# Side-chain replacements in a nanobody directed at colicin

The site on this colicin from Pseudomonadota posed a mixed chemical problem. A helix bearing both glutamates and small, uncharged side chains lay beside a strand with exposed backbone, so a binder had to accommodate charge, cover nonpolar surface and supply hydrogen bonds within one patch. All structures and outcomes described here came from computational prediction, and none from an assay.

Target sequence: MKIPDWLLLALWRSMIGEVYSDIRAVAVSLSEERQLTIRYYLDREPTDFDWESLEVVATNLSAQIGTDKIAHVELECEFSDLPVGKLDFMDGVVYSRREYDMPQ

Starting nanobody: QWQLVESGGGLVQAGGSLRLSCTASGFTVSTFTMGWYRQTAGNEREWVAFITRFGRTYYADSVKGRFTISRDNAKNTVYLQMNSLKPEDTAVYYCAAIEYTRGGSESDYVYWGQGTPVTVSS

Residues were numbered sequentially along each chain, without an antibody scheme. Each mutant was built on, and compared with, the incumbent, the best design up to that point.

## F54→P and T101→V

In the starting nanobody, F54 of CDR2 rested against target E52, while T101 of CDR3 paired its backbone with target V73 and L75. The mutant was less likely to bind, by the model. No reliable complex emerged, so the effects of the two replacements could not be traced.

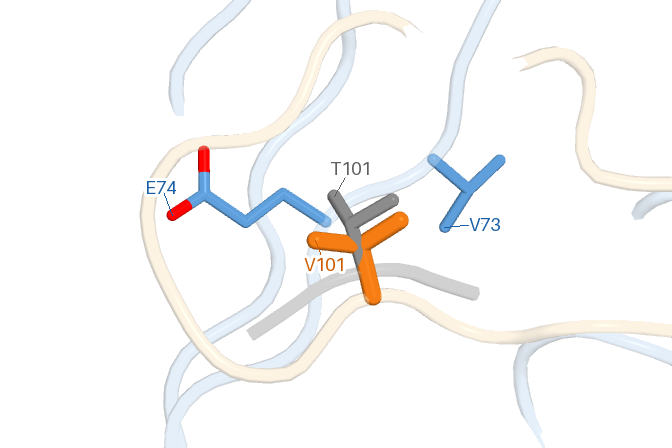
T101→V is shown near target V73 and E74, with the old side chain gray, the new one orange and target residues blue. Each close-up shows one of several predicted models, with close polar atoms joined by dashes; the discussion ignores those that don't recur across predictions.

## T33→Y and T52→R

T33 of CDR1 grazed target T59, and T52 of CDR2 hydrogen-bonded to target E52. A large predicted loss followed. The model could not place the mutant with confidence, possibly because the bulkier side chains crowded the helix.

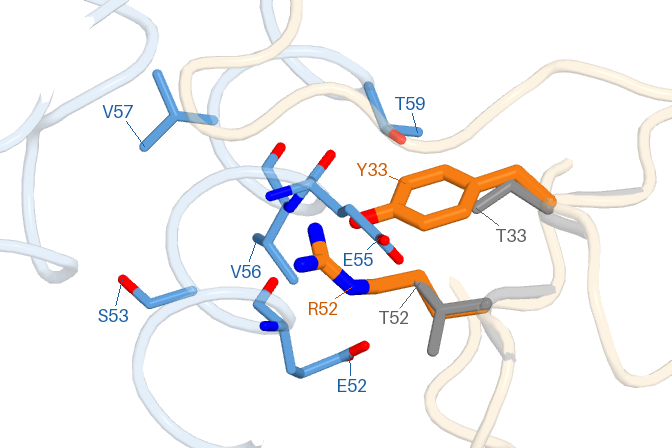
T52→R and T33→Y are laid onto the incumbent's pose near target E52, E55, V56 and T59.

## Y100→L and G103→K

In CDR3, Y100 lay against target E55, A58, V73 and L75 and hydrogen-bonded to target T59, while G103 brushed target E74. The model rated this mutant far less likely to bind and found no dependable pose. Leucine may have fitted poorly between helix and strand, or the loop may have needed glycine's flexibility.

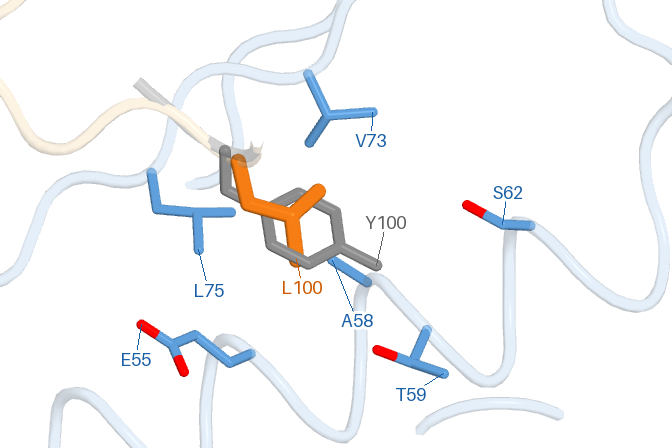
Y100→L is shown among target E55, A58, T59, V73 and L75.

## F50→L and D108→N

F50 of CDR2 covered target T59 and A63, whereas D108 of CDR3 only skimmed target A71 and H72. The result was a predicted loss, with the binding geometry uncertain. Reduced coverage of the helix was a plausible cause, though the removed charge could also have mattered.

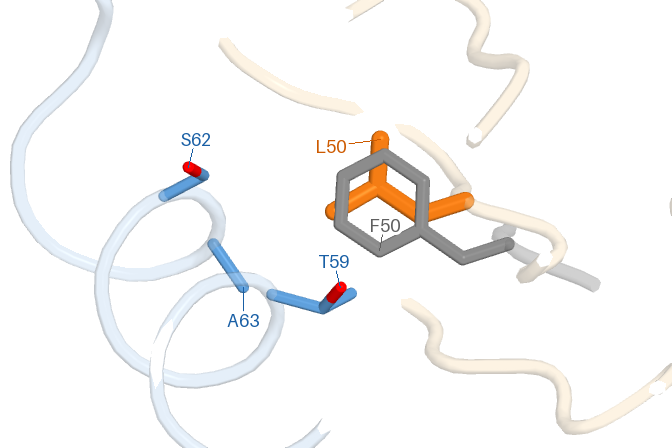
F50→L is shown against target T59, S62 and A63.

## Y100→L and S107→Q

Leucine again replaced binder Y100 between the target's helix and strand, now alongside a replacement at binder S107, which made a backbone hydrogen bond to target H72. Binding became less likely, by the model, and no trustworthy pose was found. The recurrence cast suspicion on leucine without isolating it.

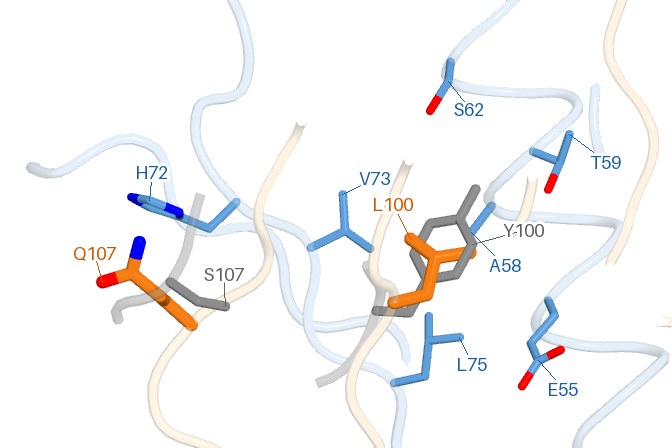
Y100→L and S107→Q are shown with target A58, T59, H72, V73 and L75.

## I98→L and Y100→F

I98 of CDR3 had no consistent target contact, and binder Y100 combined ring packing with hydrogen bonding to target T59. This pair produced a large predicted gain and became the incumbent.

F100 packed against target A58, T59, V73 and L75, L98 just reached target S62, and binder T101 gained a hydrogen bond to target E74. The largely nonpolar cleft probably suited a ring with no hydroxyl to desolvate, although L98 may have helped by shaping the loop.

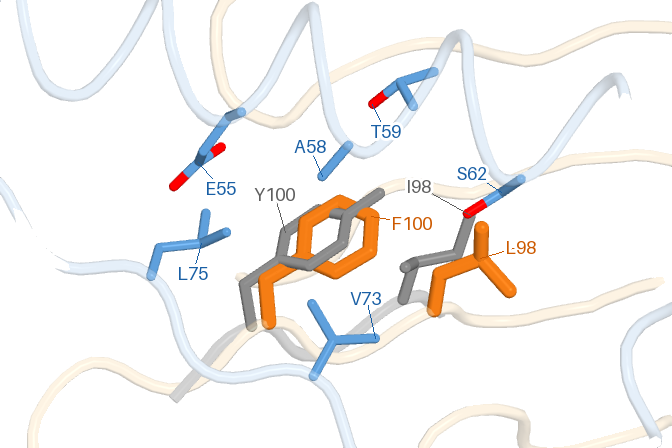
Y100→F and I98→L are shown with target A58, T59, S62, V73 and L75.

## F54→D and T101→G

Binder F54 now leaned on target E52 and E55, and binder T101 hydrogen-bonded to target V73, E74 and L75. The prediction was essentially unchanged, and the incumbent was kept.

D54 sat near the like charge of target E52. G101 lost the bond to target E74 but preserved backbone pairing with V73 and L75, suggesting that the main chain did most of the work there.

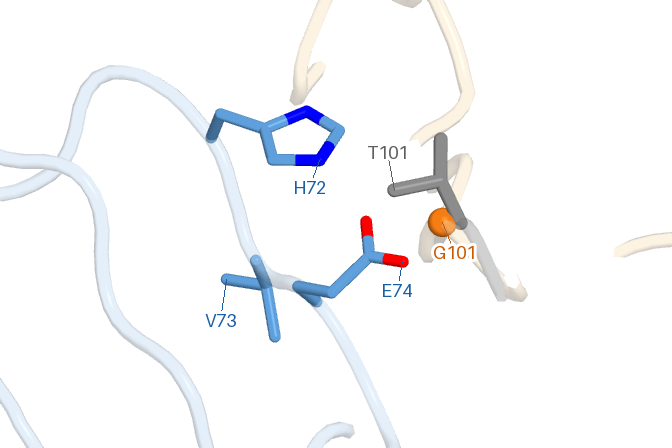
T101→G is shown beside target H72, V73 and E74.

## F50→H and F54→M

The incumbent's F50 covered target T59, S62 and A63, and its F54 met target E52 and E55. Replacing both made binding far less likely, by the model.

H50 retained only target T59, and M54 only target E52. Binder Y37 also lost target T67, and binder R56 lost target E18 and V56. Since position 54 had tolerated aspartate, polar histidine seemed the likelier cause.

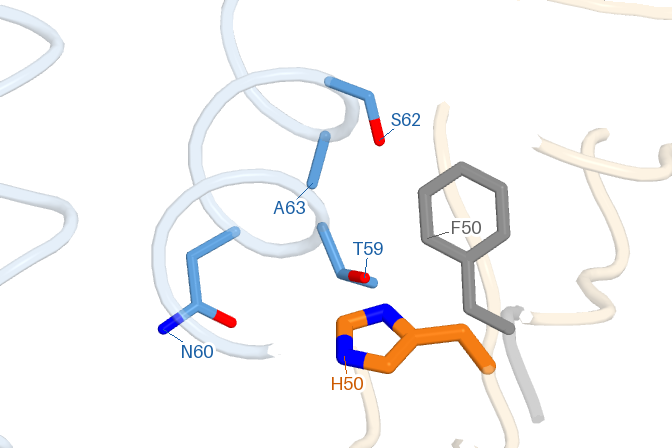
F50→H is shown near target T59, N60, S62 and A63.

## R53→S and E99→N

R53 of CDR2 formed a salt bridge with target E55, while E99 of CDR3 had marginal contact with target V73. The model judged the mutant more likely to bind, and both replacements were carried forward.

S53 hydrogen-bonded to target E55 through backbone and side chain. Binder R102 lost its salt bridge to that glutamate, but binder T33 gained a hydrogen bond to it and binder F100 packed against it. Binder F54 also reached target V56. A small residue may have let the loops settle closer to the helix, though N99, still grazing target V73, could have contributed.

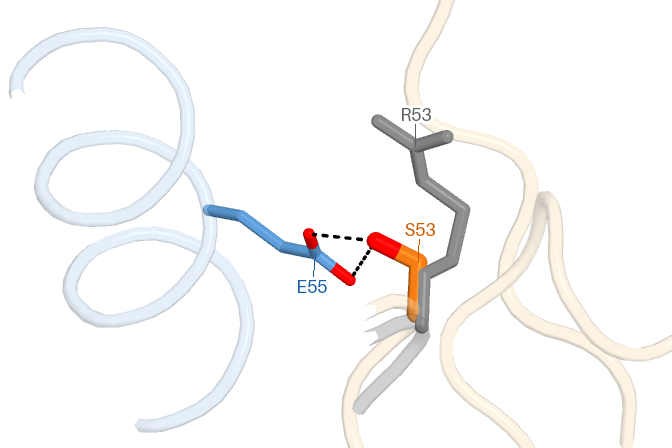
R53→S is shown beside target E55.

## F54→R and L98→N

Binder F54 spanned target E52, V56 and E55, and binder L98 lightly touched target S62. The predicted loss was large.

The nanobody adopted a different pose, with R54 against target T37 and M90 and near the like charge of target R39, while N98 had no stable contact. Arginine thus did not pair with the helix glutamates, and either replacement might have driven the shift.

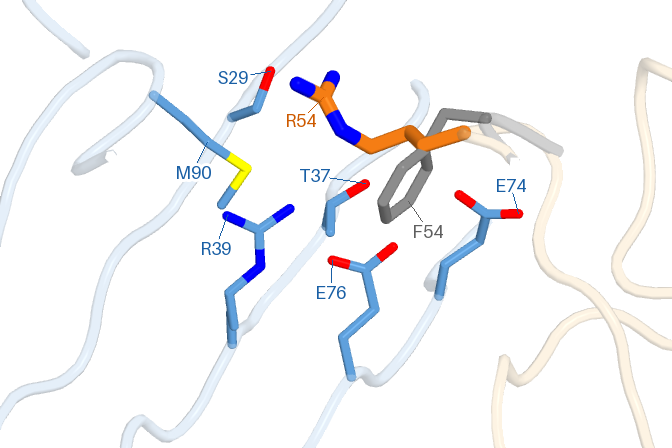
F54→R is shown near target T37, R39 and M90, with the old binder laid onto the new pose.

## F50→Y and R56→W

Binder F50 sat over target T59, S62 and A63, while R56 of CDR2 now scarcely reached target E18 and V56. By the model, this mutant was less likely to bind.

Y50 kept the same partners, and W56 packed against and hydrogen-bonded to target E52, but binder F54 lost target V56. These contacts did not clearly explain the result; burying the tyrosine hydroxyl was one possible cost.

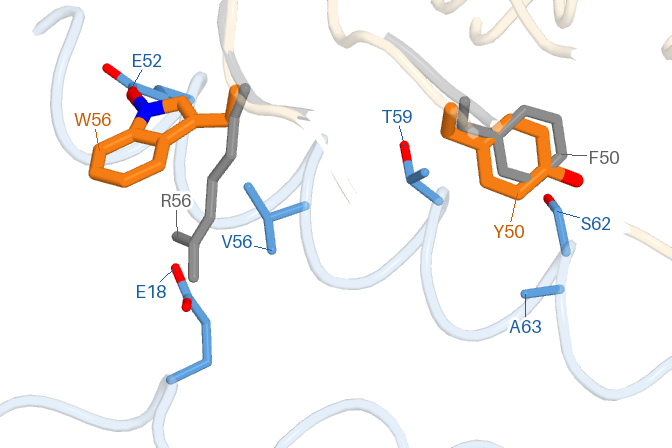
F50→Y and R56→W are shown with target E18, E52, V56, T59, S62 and A63.

## S53→R and T101→V

Binder S53 hydrogen-bonded to target E55, and binder T101 supplemented its backbone pairing with bonds to target H72 and E74. The pair gave a predicted loss.

V101 kept only the pairing. Binder R53 and R102 regained salt bridges to target E55, while the helix contacts acquired by binder T33, F54 and F100 disappeared. This reversal suggested that close fit mattered more here than charge pairing, though valine may have shared the cost.

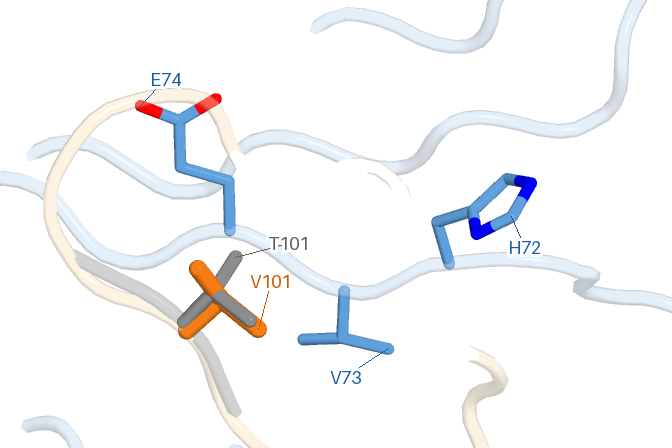
T101→V is shown against target H72, V73 and E74.

## S53→R and T101→P

Binder S53, the partner of target E55, again became arginine, and binder T101, on the target strand, became proline. The model found binding less likely than for the incumbent.

The helix contacts changed as in the preceding mutant. P101 kept its backbone bond to target L75 but lost that to V73, as expected of a residue lacking an amide hydrogen.

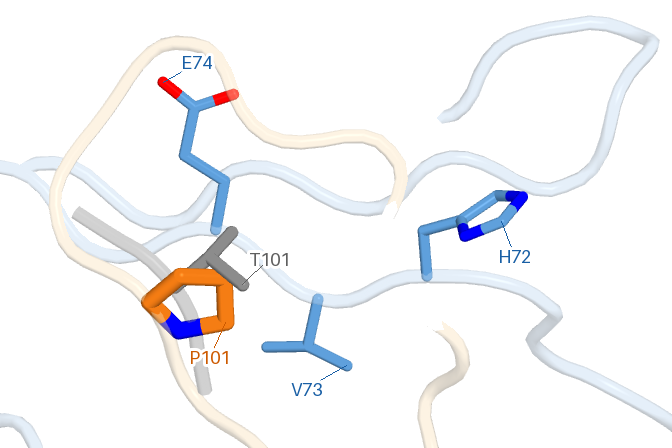
T101→P is shown beside target H72, V73 and E74.

## F50→S and F100→A

Binder F50 covered the helix around target A63, and binder F100 bridged from target E55, A58 and T59 to V73 and L75. Removing both rings brought a large predicted loss and left no credible pose. The small side chains presumably could not supply the lost nonpolar surface.

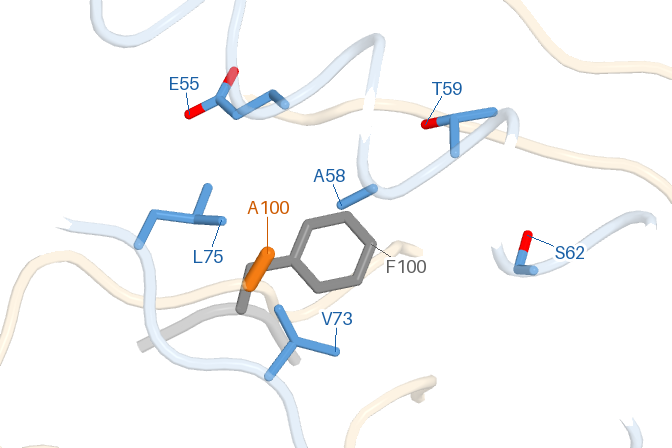
F100→A is shown among target E55, A58, T59, V73 and L75.

## F50→L and Y109→W

Binder F50 contacted target T59, S62 and A63, while Y109 of CDR3 hydrogen-bonded to target S62 and lay against I70, A71 and V73. The mutant was far less likely to bind, by the model.

L50 no longer reached target S62, and W109 packed against that serine without hydrogen bonding to it. Binder T101 also lost its bond to target E74. A poorer fit around the serine, from either replacement, may have been responsible.

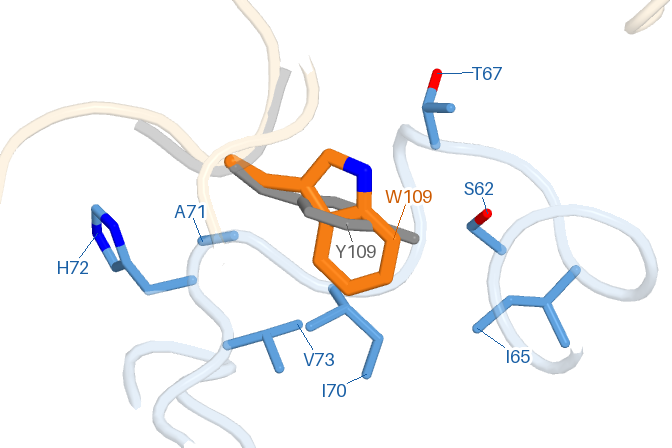
Y109→W is shown with target S62, I70, A71 and V73.

## S53→N and S107→K

Binder S53 held target E55 through side chain and backbone, and binder S107 made a backbone bond to target H72. The outcome was a predicted loss.

K107 preserved its bond, whereas N53 kept only the side-chain bond to target E55. That glutamate regained binder R102 but lost binder T33 and F100, as it had with arginine, suggesting that even asparagine was too large.

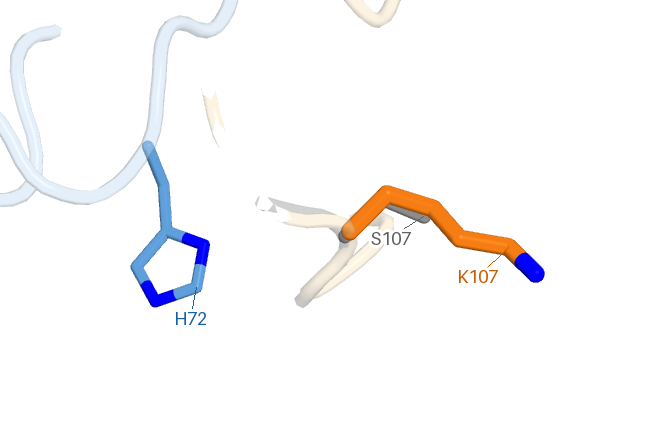
S107→K is shown beside target H72.

## The final design and the preferences of the site

The best design carried R53→S, I98→L, E99→N and Y100→F. By the model it was far more likely to bind than the start, and its interface was confidently predicted.

Final nanobody: QWQLVESGGGLVQAGGSLRLSCTASGFTVSTFTMGWYRQTAGNEREWVAFITSFGRTYYADSVKGRFTISRDNAKNTVYLQMNSLKPEDTAVYYCAALNFTRGGSESDYVYWGQGTPVTVSS

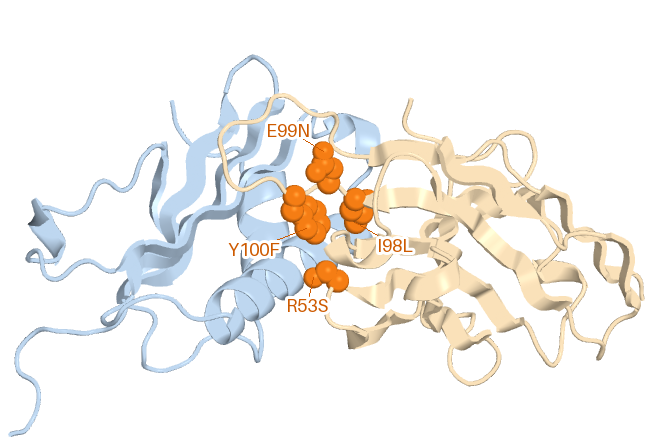
The final complex is shown with the target pale blue, the binder pale orange and side chains differing from the start as orange spheres.

Because replacements came in pairs, preferences at single positions remained inferences. The predictions favored phenylalanine at binder position 100, between helix and strand, and at position 50, over target T59, S62 and A63. They also favored a small hydrogen-bonding residue, serine, at position 53 facing target E55, and tyrosine at position 109 bonding to target S62. The backbone of binder residue 101 paired with the target strand, and framework Y37, W47 and W112, never varied, covered target A63 and T67.

The predictions disfavored mutants with smaller or more polar residues at binder positions 50 and 100, added bulk at 33, 52, 53 or 109, or valine or proline at 101. Despite the target's glutamates, no mutant that added arginine or lysine gave a predicted gain. The modelled site favored closely fitted aromatic rings, short polar side chains and intact backbone pairing.